# Side-chain replacements in a nanobody designed against FlgB

The target is FlgB, a flagellar basal body rod protein from Lysobacter. The site is a largely helical surface with adjoining loops, made up of acidic, polar and nonpolar residues.

Target sequence, possibly one domain of the protein: MSSEITIDAVRLALGMQEMQARVASTNIANANRPGAQALRVNFSALQQSLGDIASGSGSGDMASELLDAEAALQSAGPIVSGLPINLDQEVGSMVIAGTRYQALGEALSRQFGLMRLAISGRS

Starting nanobody (VHH) sequence: QVQLVESGGGLVRTGGSLRLSCAASGSDANIFYAKWYRQAPGLQREWIATIRSTRPNSYASSVEGRFTGSRENEETVYLYLNNLEPEDTAVYYCEVLIARTQETYWGQGTQVTVSS

Modelled complex:
Amino acid sequence: MSSEITIDAVRLALGMQEMQARVASTNIANANRPGAQALRVNFSALQQSLGDIASGSGSGDMASELLDAEAALQSAGPIVSGLPINLDQEVGSMVIAGTRYQALGEALSRQFGLMRLAISGRS
Amino acid sequence: QVQLVESGGGLVRTGGSLRLSCAASGSDANIFYAKWYRQAPGLQREWIATIRSTRPNSYASSVEGRFTGSRENEETVYLYLNNLEPEDTAVYYCEVLIARTQETYWGQGTQVTVSS
Repeated sequence: MSSEITIDAVRLALGMQEMQARVASTNIANANRPGAQALRVNFSALQQSLGDIASGSGSGDMASELLDAEAALQSAGPIVSGLPINLDQEVGSMVIAGTRYQALGEALSRQFGLMRLAISGRS
Repeated sequence: QVQLVESGGGLVRTGGSLRLSCAASGSDANIFYAKWYRQAPGLQREWIATIRSTRPNSYASSVEGRFTGSRENEETVYLYLNNLEPEDTAVYYCEVLIARTQETYWGQGTQVTVSS
């Protein structure tokens, strides 16, 4: 597995957390509207693709698989869940997504640092 | 709920051709992409093609130039198998991603048998 595929997978995971946080924020903003229903995003296909990459068990074209997962996610967007908005749940989801976003961002920054060191060839 | 039906398999002689079909039905049965796999007895399942709507199809090197995929419509995709050899004998499966729900579905498999 190449460093480029790992960086792309982390970038996609960052996008997933960003979308989760945006959906939670939208639900929080609508929580006082009568009859408002919670929006949700289904990340199942993207999570499966990321799991395959992480385990090294993906198909022979992991880069194409990541592009397909990203395109599918962008095409679908959030859907109306049919459930009422639970403010405490949405705030919790937003905090968890934000925490994961920061952790993934730090992991990506470390990856770029190692890459720059390897390219420079000096101590 | 979406149901997925594969068809078009059968027995064919070396050099022959078949057309496999993968059809989705049910509410929200709008295929975003379809992946074709095959599994010969005693071997692991092998990815062979990805059929897309807006980007070019992808094929495994083992079948490129012989197999061609296409979309009939949003609910049905085909895989054309040409110049078949005994090594192509396998159960062929499709896996589809439904656009609206982001859920994947597998078909039951269709047997392709290529005789000498």

All structures and outcomes here are computed predictions, not measurements. Numbering runs sequentially along each chain and follows no antibody scheme. Each step modifies the working design, meaning the best design so far.

## 1. T54Q

Binder residue T54, in CDR2, has no stable contact with the target. Incorporating T54Q is predicted to leave affinity about the same. Q54 makes no lasting contact either, probably because it lies too far from FlgB. The starting sequence remains the working design.

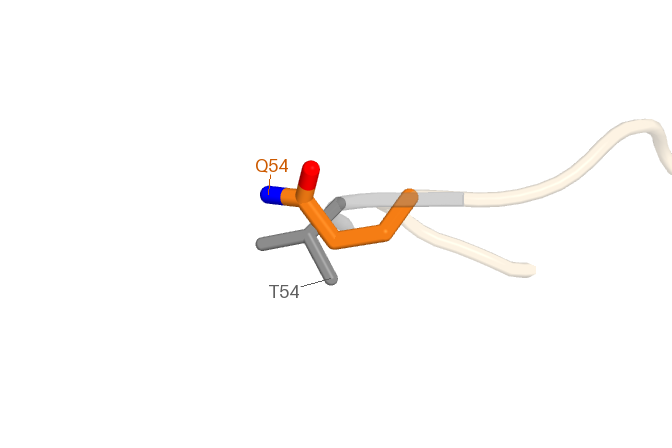
T54Q, with the old side chain in gray and the new in orange; target residues, blue in close-ups, are too distant to appear here. In every panel, a dashed line is a polar contact in that particular model; the discussion ignores those that don't recur across predictions.

## 2. Y33S and L97I

Binder Y33, in CDR1, rests against target D68, while L97, in CDR3, grazes target A45 and A72. In terms of predicted binding, this pair is a large step backward from the working design. The nanobody can no longer be placed reliably, so its new contacts are unknown. Loss of the aromatic ring or the altered branching at 97 could be responsible. Neither replacement is kept.

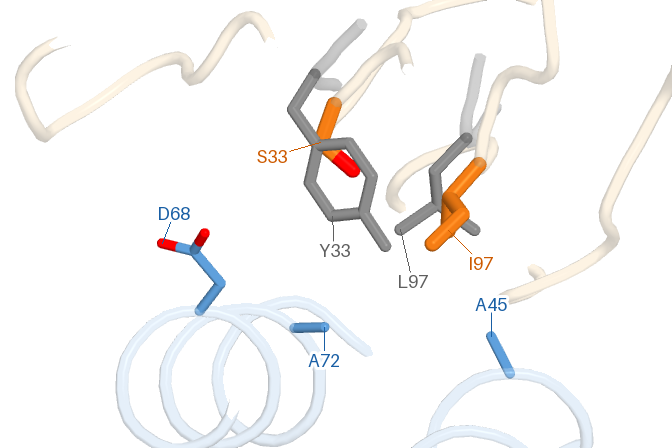
Y33S and L97I, with target A45, D68 and A72.

## 3. Y33R

Here only binder Y33, which lies against target D68, changes. Variant Y33R has a predicted affinity similar to that of the working design. R33 finds no consistent partner despite the nearby acid, suggesting that the tyrosine contact is dispensable in this background. The working design retains Y33.

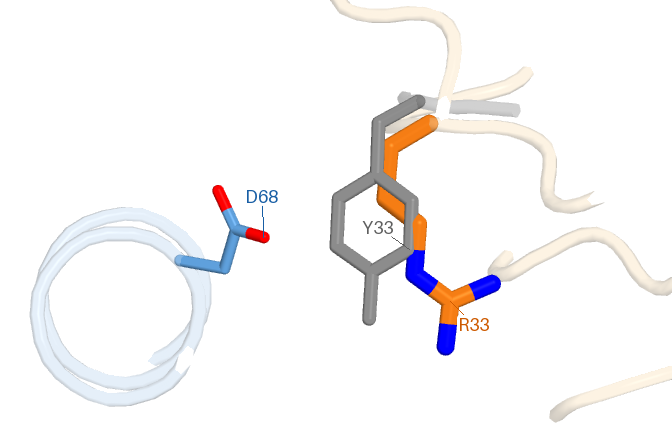
Y33R, with target D68.

## 4. E95L and T104L

Neither E95 nor T104, both in the binder's CDR3, holds a contact with FlgB. Incorporating E95L and T104L is predicted to boost affinity. L104 now packs against target A45, while L95 has no stable partner. Leucine may cover the alanine's methyl group better than threonine, and removing a negative charge may help near an acidic surface, but the two effects are not separated. Both replacements enter the working design.

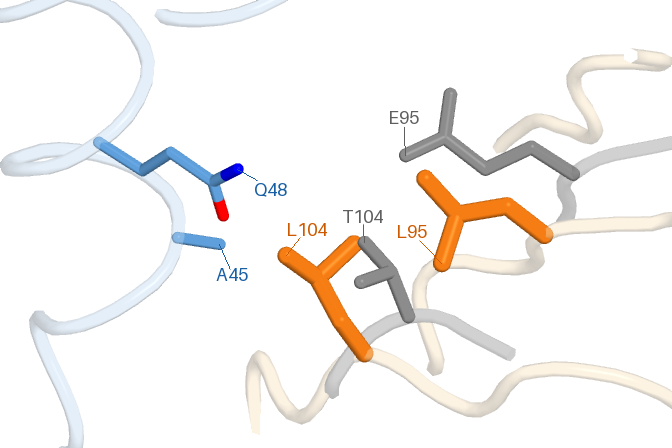
E95L and T104L, with target A45 and Q48.

## 5. L97Q

Binder L97 makes only glancing contact with target A45 and A72. In terms of predicted binding, L97Q is a step backward. Q97 sits more firmly against A45, so closer contact alone is not enough. Its polar amide may be poorly accommodated beside alanine side chains, which offer no hydrogen bonds. The replacement is dropped.

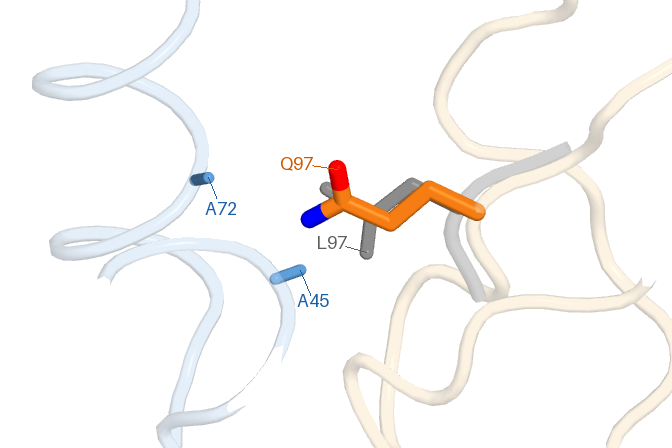
L97Q, with target A45 and A72.

## 6. Y33H and R55M

Binder Y33 touches target D68, and R55, in CDR2, forms a salt bridge with that aspartate while lying against target L67. The variant with Y33H and R55M has far lower predicted affinity than the working design. No reliable bound arrangement emerges. Methionine cannot preserve the salt bridge, a plausible cause, although histidine at 33 may contribute. Both are discarded.

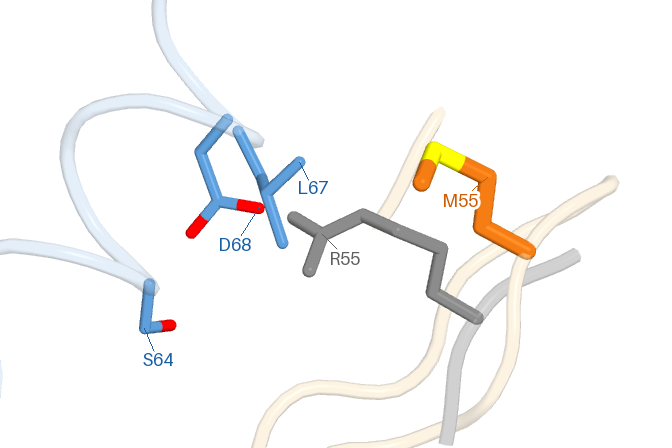
R55M, with target S64, L67 and D68.

## 7. F32Y, R55V and R100V

Binder F32, in CDR1, covers target A71, A72 and S75. R55 engages target L67 and D68, and R100, in CDR3, leans on target I79. Incorporating these three replacements is predicted to reduce affinity.

Y32 keeps A71 and S75 but loses A72, V55 keeps only L67, and V100 has no stable contact. Elsewhere, binder K35 gains a salt bridge to target D68, and binder R52 trades its packing against D68 for packing against L67 and a hydrogen bond to target S64. These gains apparently fail to offset the losses, which cannot be assigned to one replacement. None is kept.

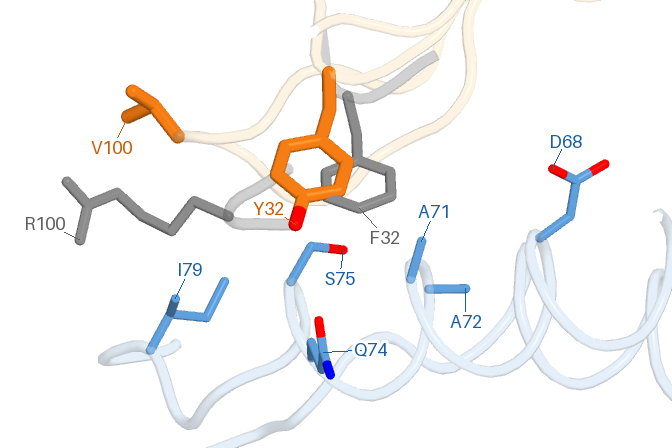
F32Y and R100V, with target D68, A71, A72, Q74, S75 and I79.

## 8. Y33R with L95 and L104 present

Binder Y33 still rests against target D68, now in a design carrying the leucines from step 4. In terms of predicted binding, Y33R is a setback. R33 only brushes D68, and binder framework residue W47 loses its packing against target G60. Arginine seems to give up contact without finding a partner of its own, so Y33 stays.

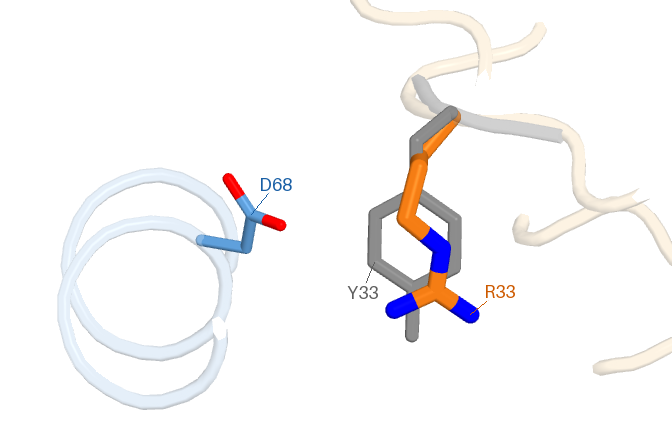
Y33R, shown beside target D68.

## 9. R55K

Binder R55 lies along target L67 and pairs with D68; lysine preserves its positive charge. Variant R55K has far lower predicted affinity than the working design and is dropped. The complex is too uncertain to assign contacts. Charge alone appears insufficient in this background, where arginine's longer reach or its flat, hydrogen-bonding guanidinium group may matter.

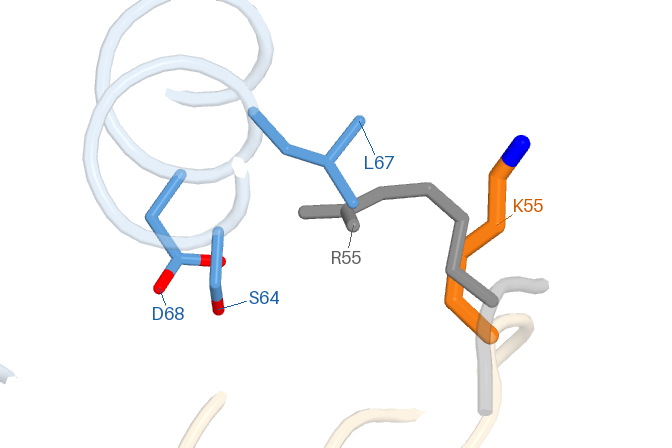
R55K, with target S64, L67 and D68.

## 10. R52H, R55E and T101V

Binder R52 and R55, in CDR2, both form salt bridges with target D68, while T101, in CDR3, touches target I79. Incorporating R52H, R55E and T101V is expected to reduce affinity.

H52 contacts target S64 and hydrogen-bonds to D68, E55 retains target L67, and the V101 backbone bonds to target N42. Binder S53 and E103 add hydrogen bonds to D68 and N42, respectively. These may not compensate for losing the salt bridges and placing a negative charge near D68, though no single cause is isolated. The working design is unchanged.

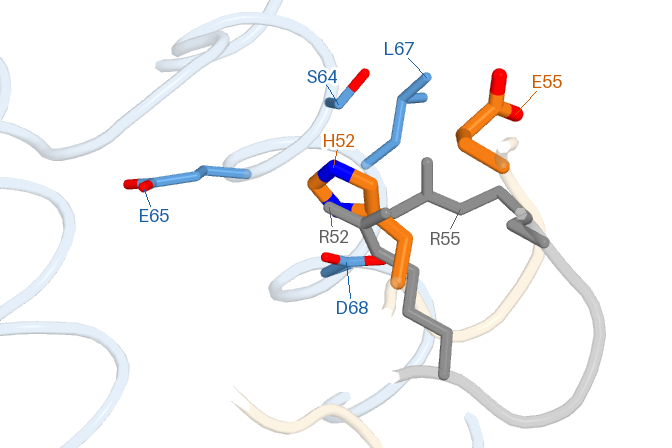
R52H and R55E, with target S64, E65, L67 and D68.

## 11. Q102L

Binder Q102, in CDR3, contacts target N42, A72 and A76 and hydrogen-bonds to the A72 backbone. In terms of predicted binding, Q102L is a large improvement over the working design and is carried forward.

L102 nestles among target F43, L46, A72 and A76. The backbone of binder R100 also gains hydrogen bonds to target S75 and the G77 backbone. Burying leucine in this nonpolar patch probably outweighs the lost glutamine hydrogen bond and may help seat the loop.

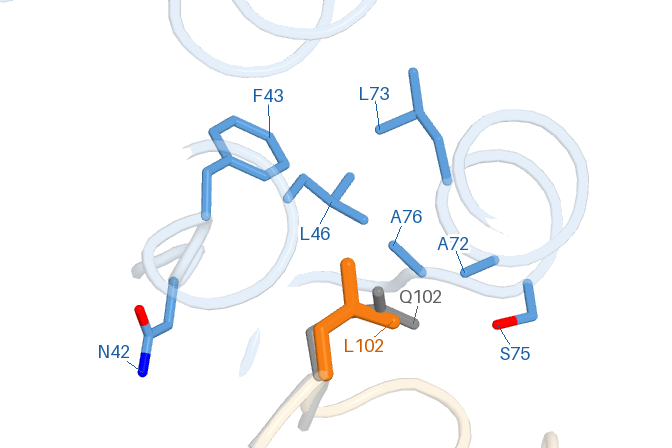
Q102L, with target N42, F43, L46, A72, L73, S75 and A76.

## 12. F32Y

Binder F32 lies over target A71, A72 and S75, and tyrosine adds a hydroxyl to its ring. Variant F32Y has lower predicted affinity than the working design. Y32 keeps the packing and adds hydrogen bonds to the A71 and A72 backbone. However, binder R100 loses its bond to target S75, and binder L102 loses target F43. Accommodating the hydroxyl may disturb CDR3. F32 is retained.

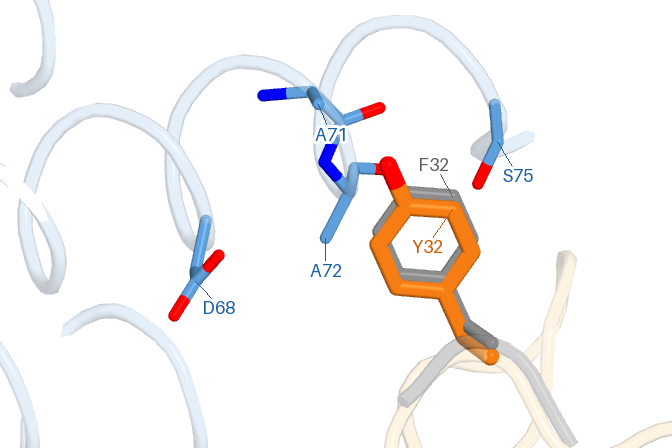
F32Y, with target D68, A71, A72 and S75.

## 13. D28I, Y33R and L97A

Binder D28, in CDR1, has no stable contact, Y33 rests on target D68, and L97 skims target A45 and A72. Incorporating D28I, Y33R and L97A is predicted to boost affinity, and all three join the working design.

R33 now forms a salt bridge with target E65 and hydrogen bonds to Q48 and S49. I28 remains unengaged, and A97 just reaches A45. Binder F32 shifts from target A71 and S75 toward A45. Binder K35 exchanges its hydrogen bond to target S59 for one to the G58 backbone and a salt bridge with D52.

Y33R alone brings no predicted gain in steps 3 and 8. The smaller residue at 97 may give arginine room to reach new partners, but D28I or the previously added L102 could also matter.

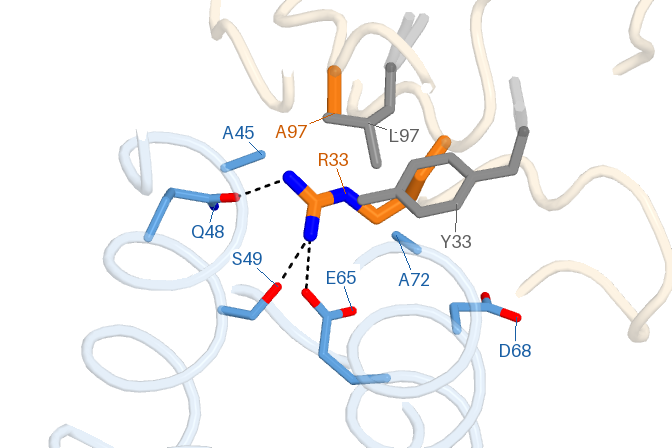
Y33R and L97A, with target A45, Q48, S49, E65, D68 and A72.

## 14. T50S, R100K and L102K

Binder T50, in CDR2, lightly touches target G58, S59 and E65. R100 and L102 make backbone hydrogen bonds with target G77 and A45, respectively, and L102 packs against target L46, A72 and A76. In terms of predicted binding, this combination is a large step backward and is not kept. It yields no dependable complex. A charged lysine in the nonpolar patch around 102 is a likely cause, although the other replacements may contribute.

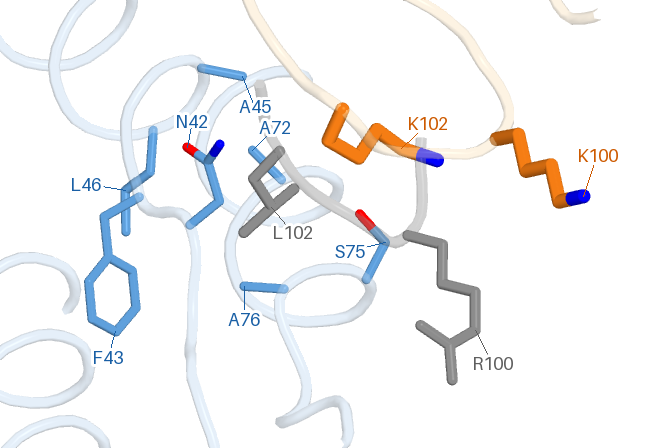
R100K and L102K, with target N42, F43, A45, L46, A72, S75 and A76.

## 15. R52K, R55G and L102Y

Binder R52 and R55 both contact target S64 and pair with D68, while L102 occupies the patch at target L46, A72 and A76. The variant with R52K, R55G and L102Y has far lower predicted affinity than the working design. Its placement on FlgB is unresolved. Tyrosine may be too bulky for the patch, or changing both arginines may leave D68 poorly matched. All three are discarded.

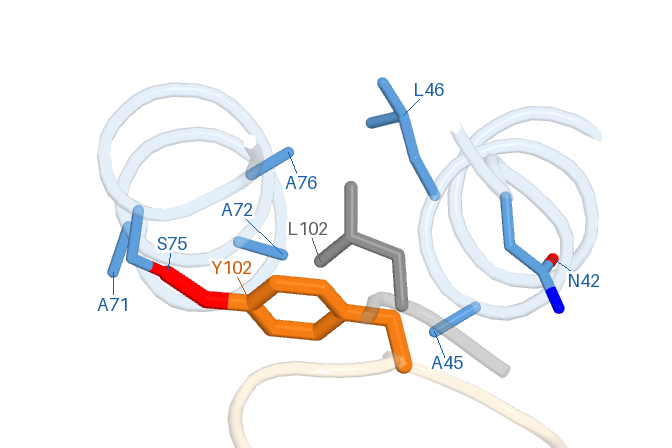
L102Y, with target N42, A45, L46, A71, A72, S75 and A76.

## 16. R55G and P56A

Binder R55 touches target S64 and L67 and pairs with D68, while neighboring P56 has no stable contact. Incorporating R55G and P56A is predicted to leave affinity about the same, so neither is adopted.

G55 loses the arginine's contacts, and A56 grazes S64. Binder R33 gains a hydrogen bond to the target A45 backbone and R52 a salt bridge to target E65, while binder L95 loses contact with target Q48. The contrast with step 9 suggests that interactions acquired since then reduce reliance on R55, although P56A may also compensate.

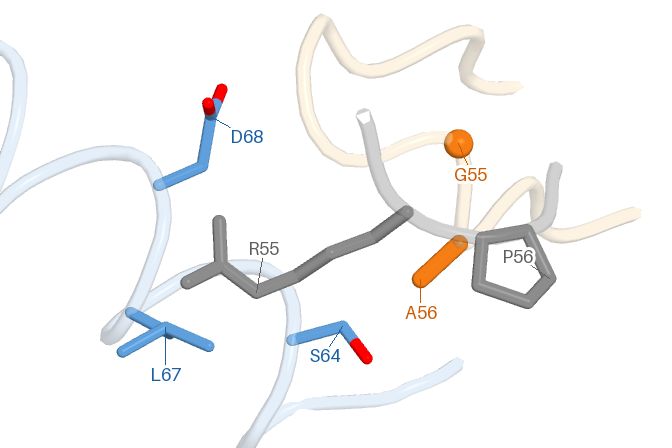
R55G and P56A, with target S64, L67 and D68.

## Final design

The best design is that of step 13, carrying D28I, Y33R, E95L, L97A, Q102L and T104L. It is predicted to bind far better than the starting nanobody, and its interface is modeled with confidence.

Final sequence: QVQLVESGGGLVRTGGSLRLSCAASGSIANIFRAKWYRQAPGLQREWIATIRSTRPNSYASSVEGRFTGSRENEETVYLYLNNLEPEDTAVYYCLVAIARTLELYWGQGTQVTVSS

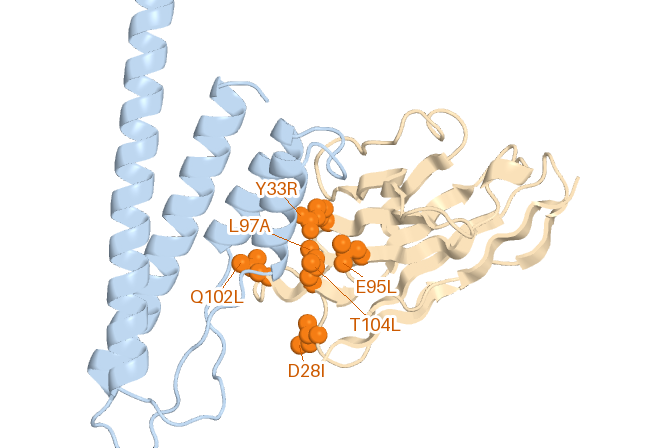
The final complex, with FlgB in pale blue, the nanobody in pale orange and side chains that differ from the start as orange spheres.

## What the predictions favor against FlgB

The clearest preference is for leucine at binder position 102, against target L46, A72 and A76. Leucines at 95 and 104 are favored as a pair, with L95 ending against target Q48 and L104 against S44, A45 and Q48. Phenylalanine is preferred to tyrosine at 32. Backbone hydrogen bonds from binder 100 and 102, and framework W47 against the target's G58–G60 loop, accompany this packing.

The acidic part of the site favors basic partners: binder R33 pairs with target E65, K35 with D52 and E65, and R52 and R55 with D68. These preferences depend on context. R33 features in a predicted gain only alongside I28 and the small A97, with L102 already present. R55 cannot be exchanged even for lysine in an earlier design, yet its removal together with P56A is tolerated in the final one.

The predictions argue against glutamine at 97 and tyrosine at 32, even though both add local contacts. On the less direct evidence of combined replacements, they also discourage lysine or tyrosine at 102 and replacing both arginines that face target D68.